Scientist: The target is an OmpA-like domain-containing protein from Gammaproteobacteria: MHHIRFKWLAASCFLFFITGCSHVPPQPPPPKQYGEFCSQARECKFLTKLHKKKVVVSFYGDAIYLNVASDQLFEGRQTALTVKSADTMEAIADFLSCYQKITIKVTGYSGAFMTDAENQAYGKQQADAVVQYLWKACVHARMIYATSHSLPAGTKDYLVIETNKLP

The starting nanobody, numbered sequentially along its chain, is: EVQLVESGGGLVQPGGSLRLSCTTSTSFPFVFLMGWYRQAPGKQRELVASIVVDGSANYADSMKGRFTISRDNARNTVFLEMNNLTTEDTAVYYCNALVPRGLFDDDTYWGQGTQVTVSS

Structure prediction before any mutation:
Amino acid sequence: MHHIRFKWLAASCFLFFITGCSHVPPQPPPPKQYGEFCSQARECKFLTKLHKKKVVVSFYGDAIYLNVASDQLFEGRQTALTVKSADTMEAIADFLSCYQKITIKVTGYSGAFMTDAENQAYGKQQADAVVQYLWKACVHARMIYATSHSLPAGTKDYLVIETNKLP
Amino acid sequence: EVQLVESGGGLVQPGGSLRLSCTTSTSFPFVFLMGWYRQAPGKQRELVASIVVDGSANYADSMKGRFTISRDNARNTVFLEMNNLTTEDTAVYYCNALVPRGLFDDDTYWGQGTQVTVSS
């Protein structure tokens, strides 16, 4: 299990691109490395810090998913980021700052209540707090927005931060 | 498109055990939540268990202690170990996956279901 996590990170950090040309309007070159604003070594340091904070990072094509349990960021049923969340949120923002021309969707997943509507409203409030933090952190995103989704009652709450590249 | 393939259902005597499995048909790497639901004849579909990508499991109260959910993230596979089965566990069992998608809403995917029949 431990080796599988580092294998994923190592494989992602060694990704290279080939310079491309086009007969249509100029397009940005393929990514030279994982994040345009960071060296491979620096990005790997940020990924290690996220892992230590129990933030699960997944890569799929150009998309990146960061999954973090809500109880690392919020106290009880509150919707304001706690002081203890500061290190985790800083690690997230540092990693995201490696990228440009991205959109960021923050989804609040909640099973804290018995109805889908209450879970969606609560999850949205949690996601809004994370979105506000990322805007203040000056992450290089064209759009940062919040959504929510209900989970089965009793399911632990999560935040999933998804990035997508813009053309 | 994500497709879910269930297996492991069948006929078993009361007190017996079964292991259900469900695998995604694609290499879609981020399945946030996987779970098992069941529907007995004439009843509504109900949650049995669900499991988040980090391994955190949630069980319906009536299933605690008899059923165990687990997942293998490397193979995108979810399992349901069912022990001490009774005739009340007879149902079609459905695999479920919650998959985040890009700029739009997340999608929920369902398998076709696998029949579990408990009879003496």

Colleague: All structures and binding effects here are computed, so they are plausible estimates rather than measurements.

Scientist: Would the binder with p.Leu33Thr in CDR1 bind less well than the starting template?

Colleague: Yes, it is predicted to bind far less well. Leu33 rests against the target's Pro152, and with threonine the binder has no reliable placement. A shorter, more polar side chain probably covers the proline ring poorly.

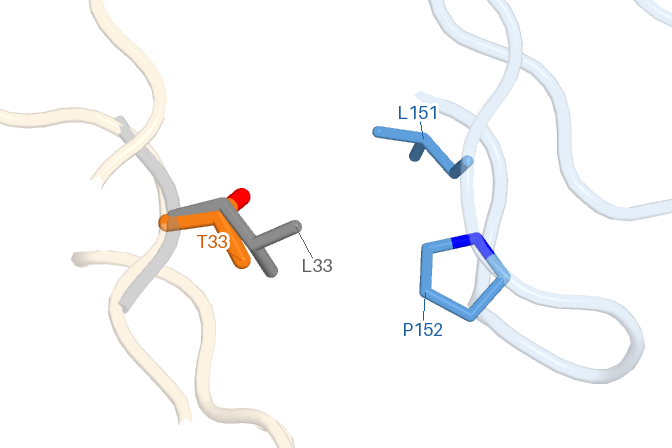
Mutation p.Leu33Thr is overlaid on the template pose near target Leu151 and Pro152, with the old side chain gray, the new orange and target residues blue. Each close-up shows one of several predicted models, with close polar atoms joined by dashes; some don't hold up in repeat predictions, and the text doesn't count them.

Scientist: Do p.Leu98Arg and p.Asp106Tyr in CDR3 give better affinity than the template has?

Colleague: No, predicted affinity is much poorer, and the binding mode is uncertain. Leu98 lies against target Tyr109 and His149, while Asp106 forms a salt bridge with target Lys105. Adding a positive charge and removing a negative one near that lysine could both hurt.

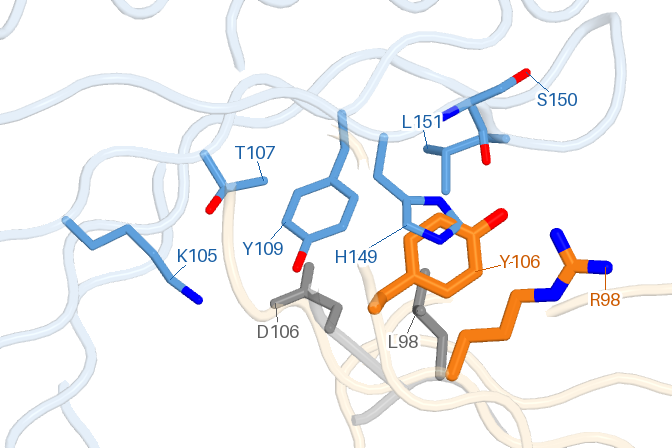
Mutations p.Leu98Arg and p.Asp106Tyr are overlaid on the template pose near target Lys105, Tyr109 and His149.

Scientist: What do p.Ser56Gly in CDR2 and p.Phe104Tyr in CDR3 do to the strength of the complex?

Colleague: They greatly weaken the modelled complex, leaving no dependable arrangement. Ser56 only grazes target Lys156 and Tyr158, and Phe104 bonds to target Lys105 through its backbone, which tyrosine could also do. These contacts don't explain the loss.

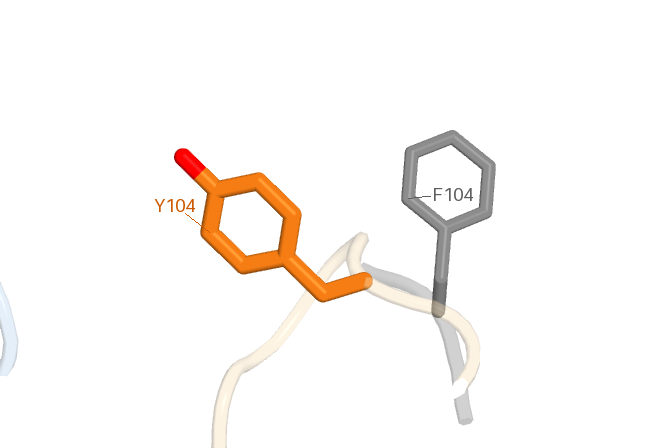
Mutation p.Phe104Tyr is overlaid on the template pose, with no target residue close enough to draw.

Scientist: How do p.Asn58Asp in CDR2 and p.Phe104Asn affect binding strength?

Colleague: Predicted strength falls sharply, with no clear docking. Asn58 hydrogen-bonds to target Thr155 and the backbone of target Ala153. Aspartate lacks the amide's hydrogen-bond donor, which may matter, but losing the binder's Phe104 ring could equally unsettle CDR3.

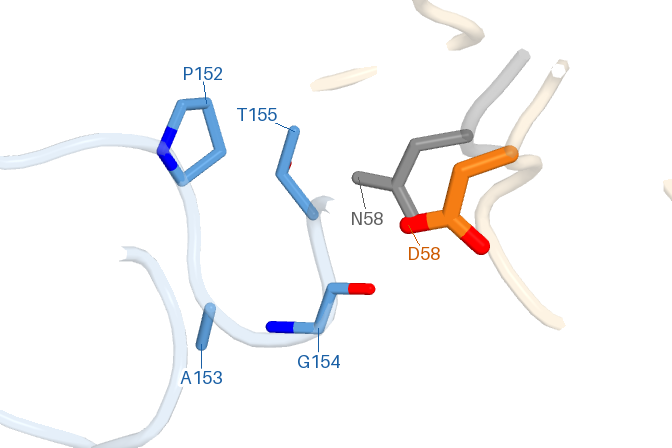
Mutation p.Asn58Asp is shown beside target Pro152, Ala153, Gly154 and Thr155.

Scientist: If p.Asp106Phe goes in alone, is the complex more or less stable?

Colleague: Far less stable, by prediction, and no convincing pose emerges. Besides pairing with target Lys105, Asp106 touches and hydrogen-bonds to target Tyr109. Phenylalanine offers neither the charge nor the acceptor oxygens, which suggests that this spot needs a small acidic group.

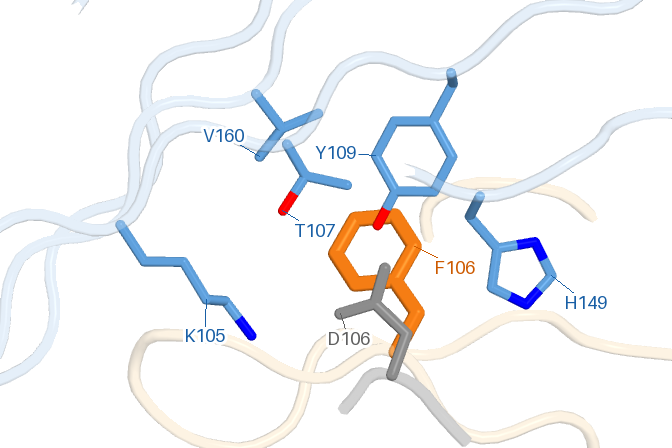
Mutation p.Asp106Phe is overlaid on the template pose near target Lys105, Thr107 and Tyr109.

Scientist: Would a design with p.Val52Asp in CDR2 and p.Asp106Ile bind less well than the template?

Colleague: Yes, expected binding is much worse, and its geometry is unresolved. Isoleucine again removes the salt bridge, while aspartate puts a charge where Val52 meets target Tyr158. Losing Asp106 may be enough, so the cost at position 52 is unknown.

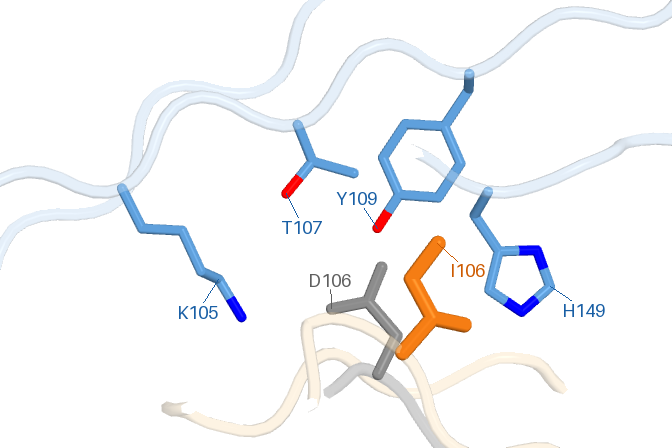
Mutation p.Asp106Ile is overlaid on the template pose near target Lys105, Tyr109 and His149.

Scientist: Do p.Leu33Ile and, in CDR3, p.Pro100Gly improve affinity?

Colleague: No, computed affinity is poorer. Ile33 meets target Leu151 instead of Pro152, and Gly100 gives up proline's contact with target Tyr65. Binder Ser56 gains a hydrogen bond to target Tyr158, but Asn58 loses its bond to target Ala153. Glycine may loosen CDR3, though either mutation could be responsible.

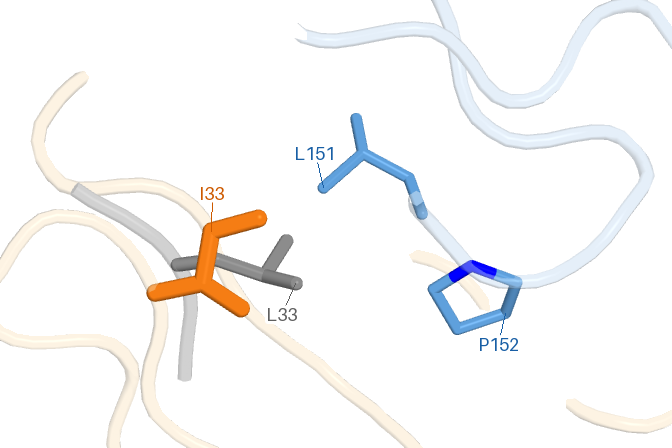
Mutation p.Leu33Ile is shown beside target Leu151 and Pro152.

Scientist: What does p.Asp54Leu in CDR2 do to the strength of the complex?

Colleague: It severely weakens the predicted complex, and the binder cannot be placed with confidence. Asp54 sits against target Tyr158 and hydrogen-bonds to it. Leucine's side chain cannot make that bond, so a polar partner for this tyrosine seems valuable.

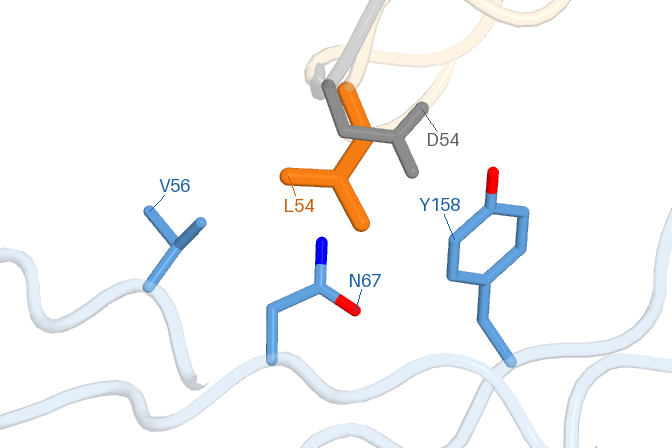
Mutation p.Asp54Leu is shown beside target Val56, Asn67 and Tyr158.

Scientist: What is the impact of p.Phe32Tyr in CDR1 with p.Gly102Lys and p.Leu103Gly in CDR3?

Colleague: Modelled binding strength decreases. Phe32 nestles among target Asn67, Tyr109, Leu151, Tyr158 and Val160, whereas tyrosine keeps only Tyr109 and Val160. Lys102 forms a salt bridge with target Asp62, but the backbone bonds from positions 102 and 103 to target Lys105, Glu162 and Tyr145 disappear. The new charge pair apparently cannot compensate, though the mutations' shares are inseparable.

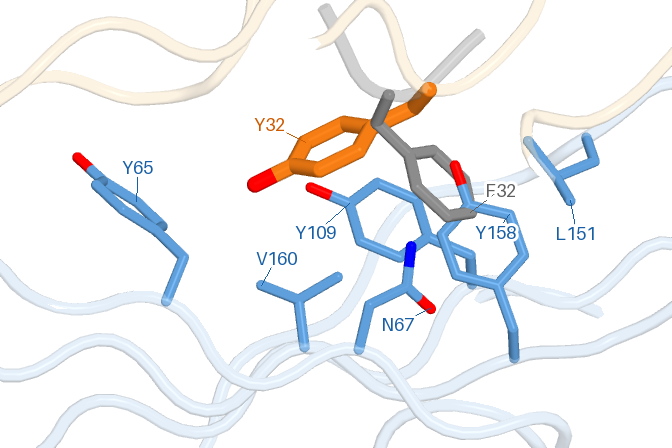
Mutation p.Phe32Tyr is shown among target Asn67, Tyr109, Leu151, Tyr158 and Val160.

Scientist: With p.Phe28Asn in CDR1, would the complex be more or less stable?

Colleague: More stable in the prediction, so this design becomes the template. Asn28 keeps phenylalanine's contact with target Tyr60 and adds a hydrogen bond to target Tyr65. An amide suits a tyrosine hydroxyl, which plausibly outweighs binder Phe30 losing touch with target Ser58.

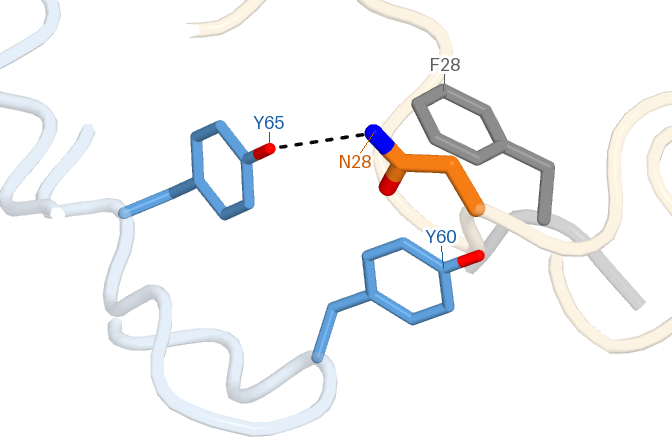
Mutation p.Phe28Asn is shown beside target Tyr60 and Tyr65.

Scientist: Would adding p.Pro29Phe in CDR1 make it bind less well?

Colleague: No, it is expected to bind about as well, and the template keeps proline. Pro29 leans on target Tyr60, which phenylalanine only brushes. Binder Phe30 and Val53 gain contacts with target Ser58 and Asn67, while contacts from binder Leu33, Leu103 and Phe104 are lost. These shifts may cancel.

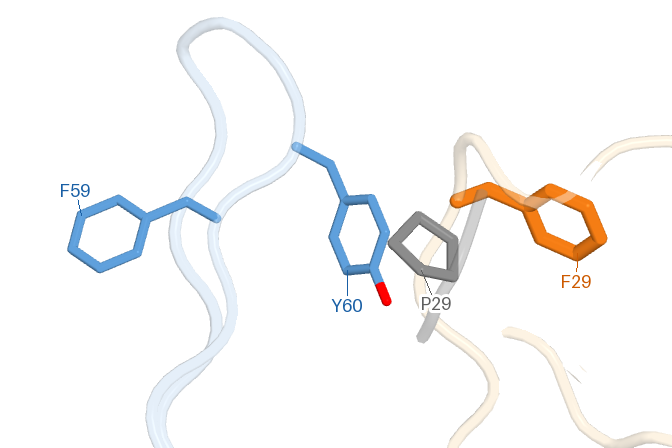
Mutation p.Pro29Phe is shown beside target Phe59 and Tyr60.

Scientist: Do p.Leu33Ser and p.Pro100Tyr give better affinity than the template has?

Colleague: No, predicted affinity is far poorer, with no trustworthy pose. Serine probably covers target Pro152 poorly, echoing threonine. Tyrosine also replaces a compact, rigid proline near target Tyr65, so crowding or a changed loop could contribute.

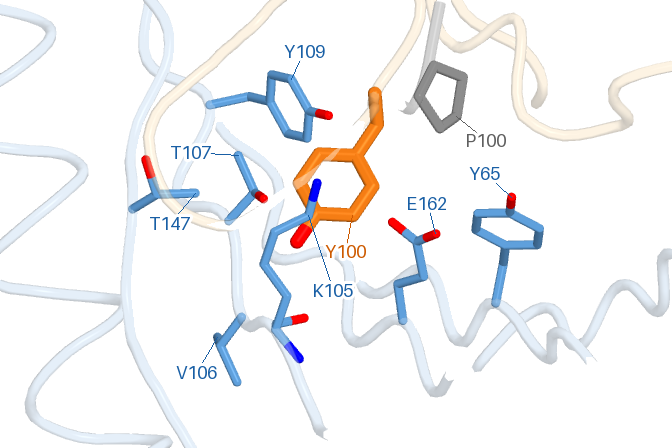
Mutation p.Pro100Tyr is overlaid on the template pose near target Tyr65, Lys105, Tyr109 and Glu162.

Scientist: What does p.Pro29Phe do to the complex when paired with p.Asp107Arg in CDR3?

Colleague: The pair strengthens the modelled complex, and both enter the template. Phe29 again only skims target Tyr60, and position 107 has no lasting target contact before or after. Contacts shift much as with p.Pro29Phe alone, but binder Asp106 gains packing against target Tyr109 and Pro100 eases off target Tyr65. Since p.Pro29Phe alone is neutral, Arg107 appears to help, perhaps indirectly through loop shape or charge.

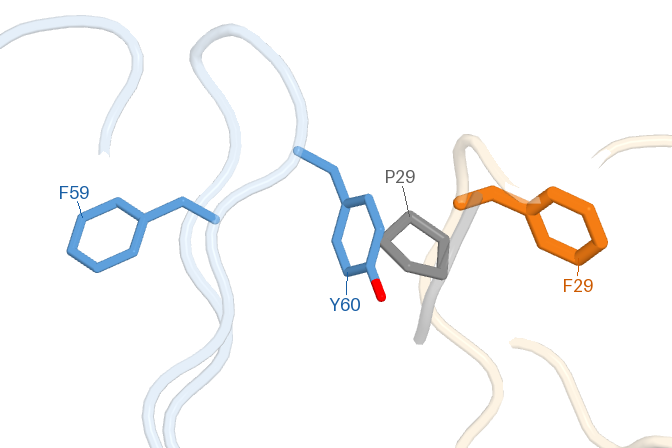
Mutation p.Pro29Phe is shown in this paired design beside target Phe59 and Tyr60.

Scientist: How does p.Phe29Leu then affect binding strength?

Colleague: Computed strength is essentially unaffected, so Phe29 stays. Both side chains hardly reach target Tyr60, suggesting that this position contributes little directly.

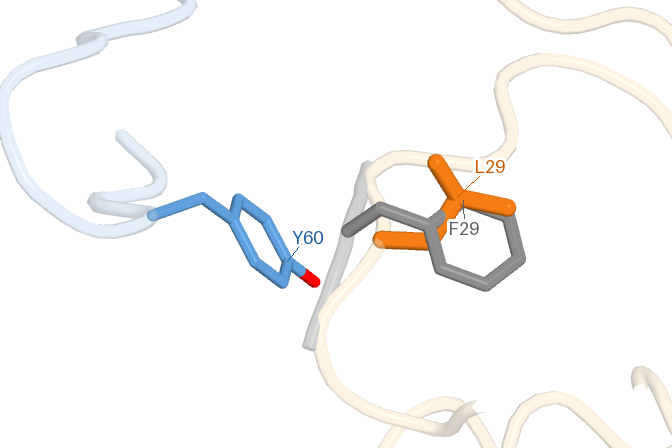
Mutation p.Phe29Leu is shown beside target Tyr60.

Scientist: If p.Phe30Tyr, p.Asn58His and p.Leu103Ile go in, one in each CDR, is the complex more or less stable?

Colleague: It is predicted to be more stable, and all three carry forward. Tyr30 retains contact with target Ser58, Tyr60 and Tyr65 and also reaches Val160. His58 stays against target Thr155 but now hydrogen-bonds to the backbone of target Gly154 instead. Ile103 largely withdraws from target Tyr145. A closer fit at positions 30 and 58 could explain the gain, but neither is isolated.

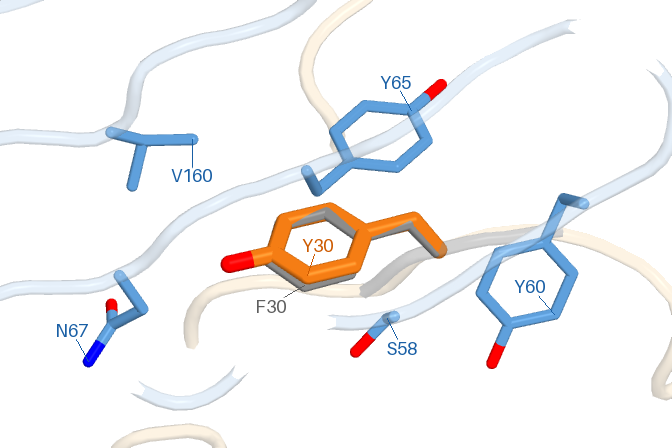
Mutation p.Phe30Tyr is shown among target Ser58, Tyr60, Tyr65 and Val160.

Scientist: Would a design with p.Phe32Trp, p.Val52Met and, in CDR3, p.Thr108Gln bind less well than this template?

Colleague: Yes, far less well in the prediction, with no settled orientation. Phe32 and Val52 both press against target Tyr158, so enlarging them may overcrowd that patch. Thr108 scarcely meets target His149, though its mutation could also play a part.

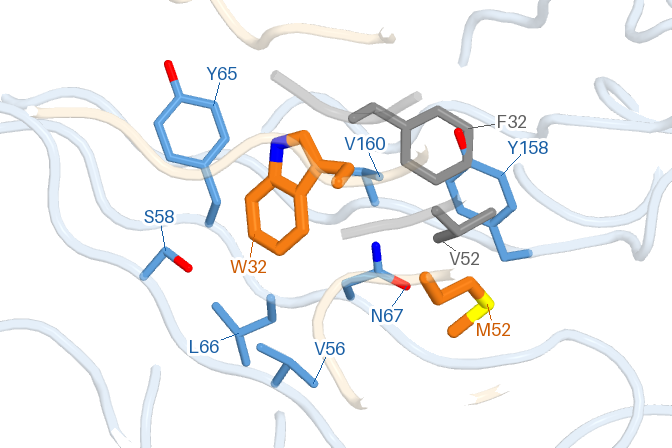
Mutations p.Phe32Trp and p.Val52Met are shown near target Tyr65, Asn67, Tyr158 and Val160.

Scientist: Do p.Tyr30Phe and p.Pro100Leu give better affinity?

Colleague: No, expected affinity is much poorer, and the binder docks differently. Residue 30 leaves the patch around target Tyr60 for Leu151 and Tyr158. Leu100 meets target Asn67 and Tyr158, whereas proline lightly touches Tyr65, Tyr109 and Glu162. Earlier templates tolerate Phe30, so losing proline's constraint on CDR3 is the likelier cause.

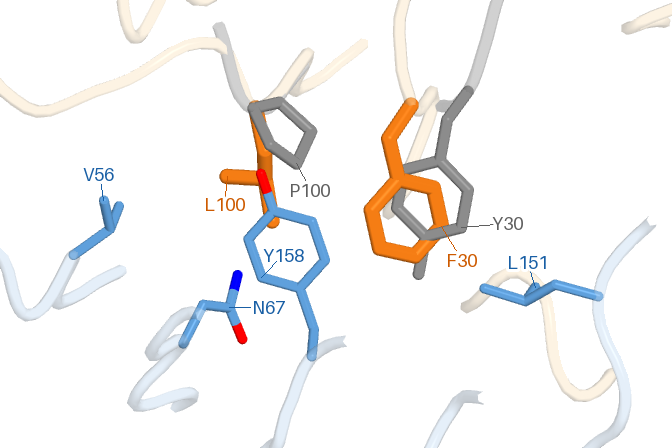
Mutations p.Tyr30Phe and p.Pro100Leu are shown near target Asn67, Leu151 and Tyr158, with the template overlaid on the new pose.

Scientist: What does p.Gly102Asn do to the strength of the complex?

Colleague: It weakens the predicted complex drastically, leaving the binder's position in doubt. The Gly102 backbone hydrogen-bonds to target Lys105 and Glu162. Glycine allows close approach and unusual backbone angles, so a side chain probably disrupts that fit, consistent with the Lys102 design losing those bonds.

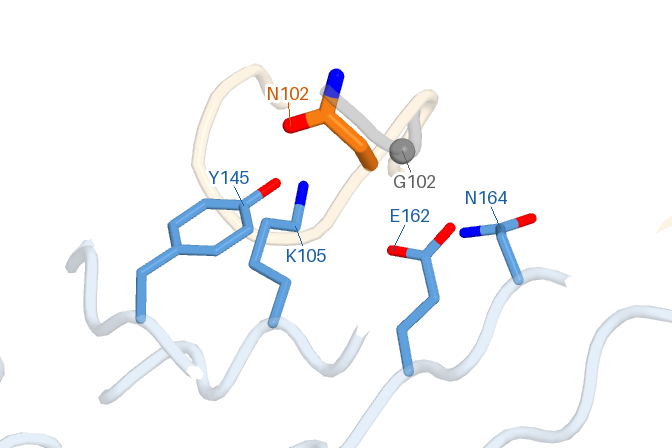
Mutation p.Gly102Asn is overlaid on the template pose near target Lys105, Tyr145, Glu162 and Asn164.

Scientist: Which design is best overall?

Colleague: The one carrying p.Phe28Asn, p.Pro29Phe, p.Phe30Tyr, p.Asn58His, p.Leu103Ile and p.Asp107Arg. It has a confidently modelled interface and is predicted to bind far better than the starting nanobody.

Its sequence is: EVQLVESGGGLVQPGGSLRLSCTTSTSNFYVFLMGWYRQAPGKQRELVASIVVDGSAHYADSMKGRFTISRDNARNTVFLEMNNLTTEDTAVYYCNALVPRGIFDDRTYWGQGTQVTVSS

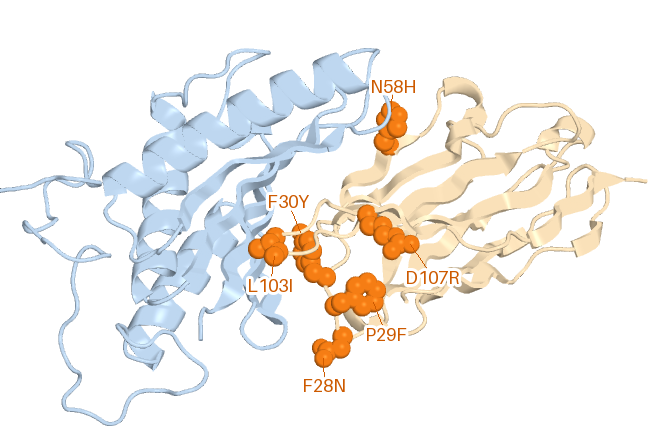
The final complex is shown with the target pale blue, the binder pale orange and side chains that differ from the start as orange spheres.

Scientist: So what does this target want from a binder?

Colleague: The predictions favor well-fitted rings and hydrophobic side chains on its tyrosine-rich strands. Binder Tyr30 covers target Tyr60 and Tyr65, Phe32 and Val52 meet target Tyr158, and Leu98 lies on target Tyr109 and His149. They also favor specific polar partners: acidic Asp106 for target Lys105 and Tyr109, Asp54 for target Tyr158, and the bare Gly102 backbone for target Lys105 and Glu162.

Around that core, they favor asparagine at binder position 28, leucine at 33, and probably proline at 100 and arginine at 107. His58 appears to suit the target's Gly154 loop, and binder position 29 is tolerant. They argue against hydrophobic replacements for Asp54 or Asp106, a side chain at 102, and small polar residues at 33. Enlarging Phe32 also looks risky, although that evidence comes only from combined mutations.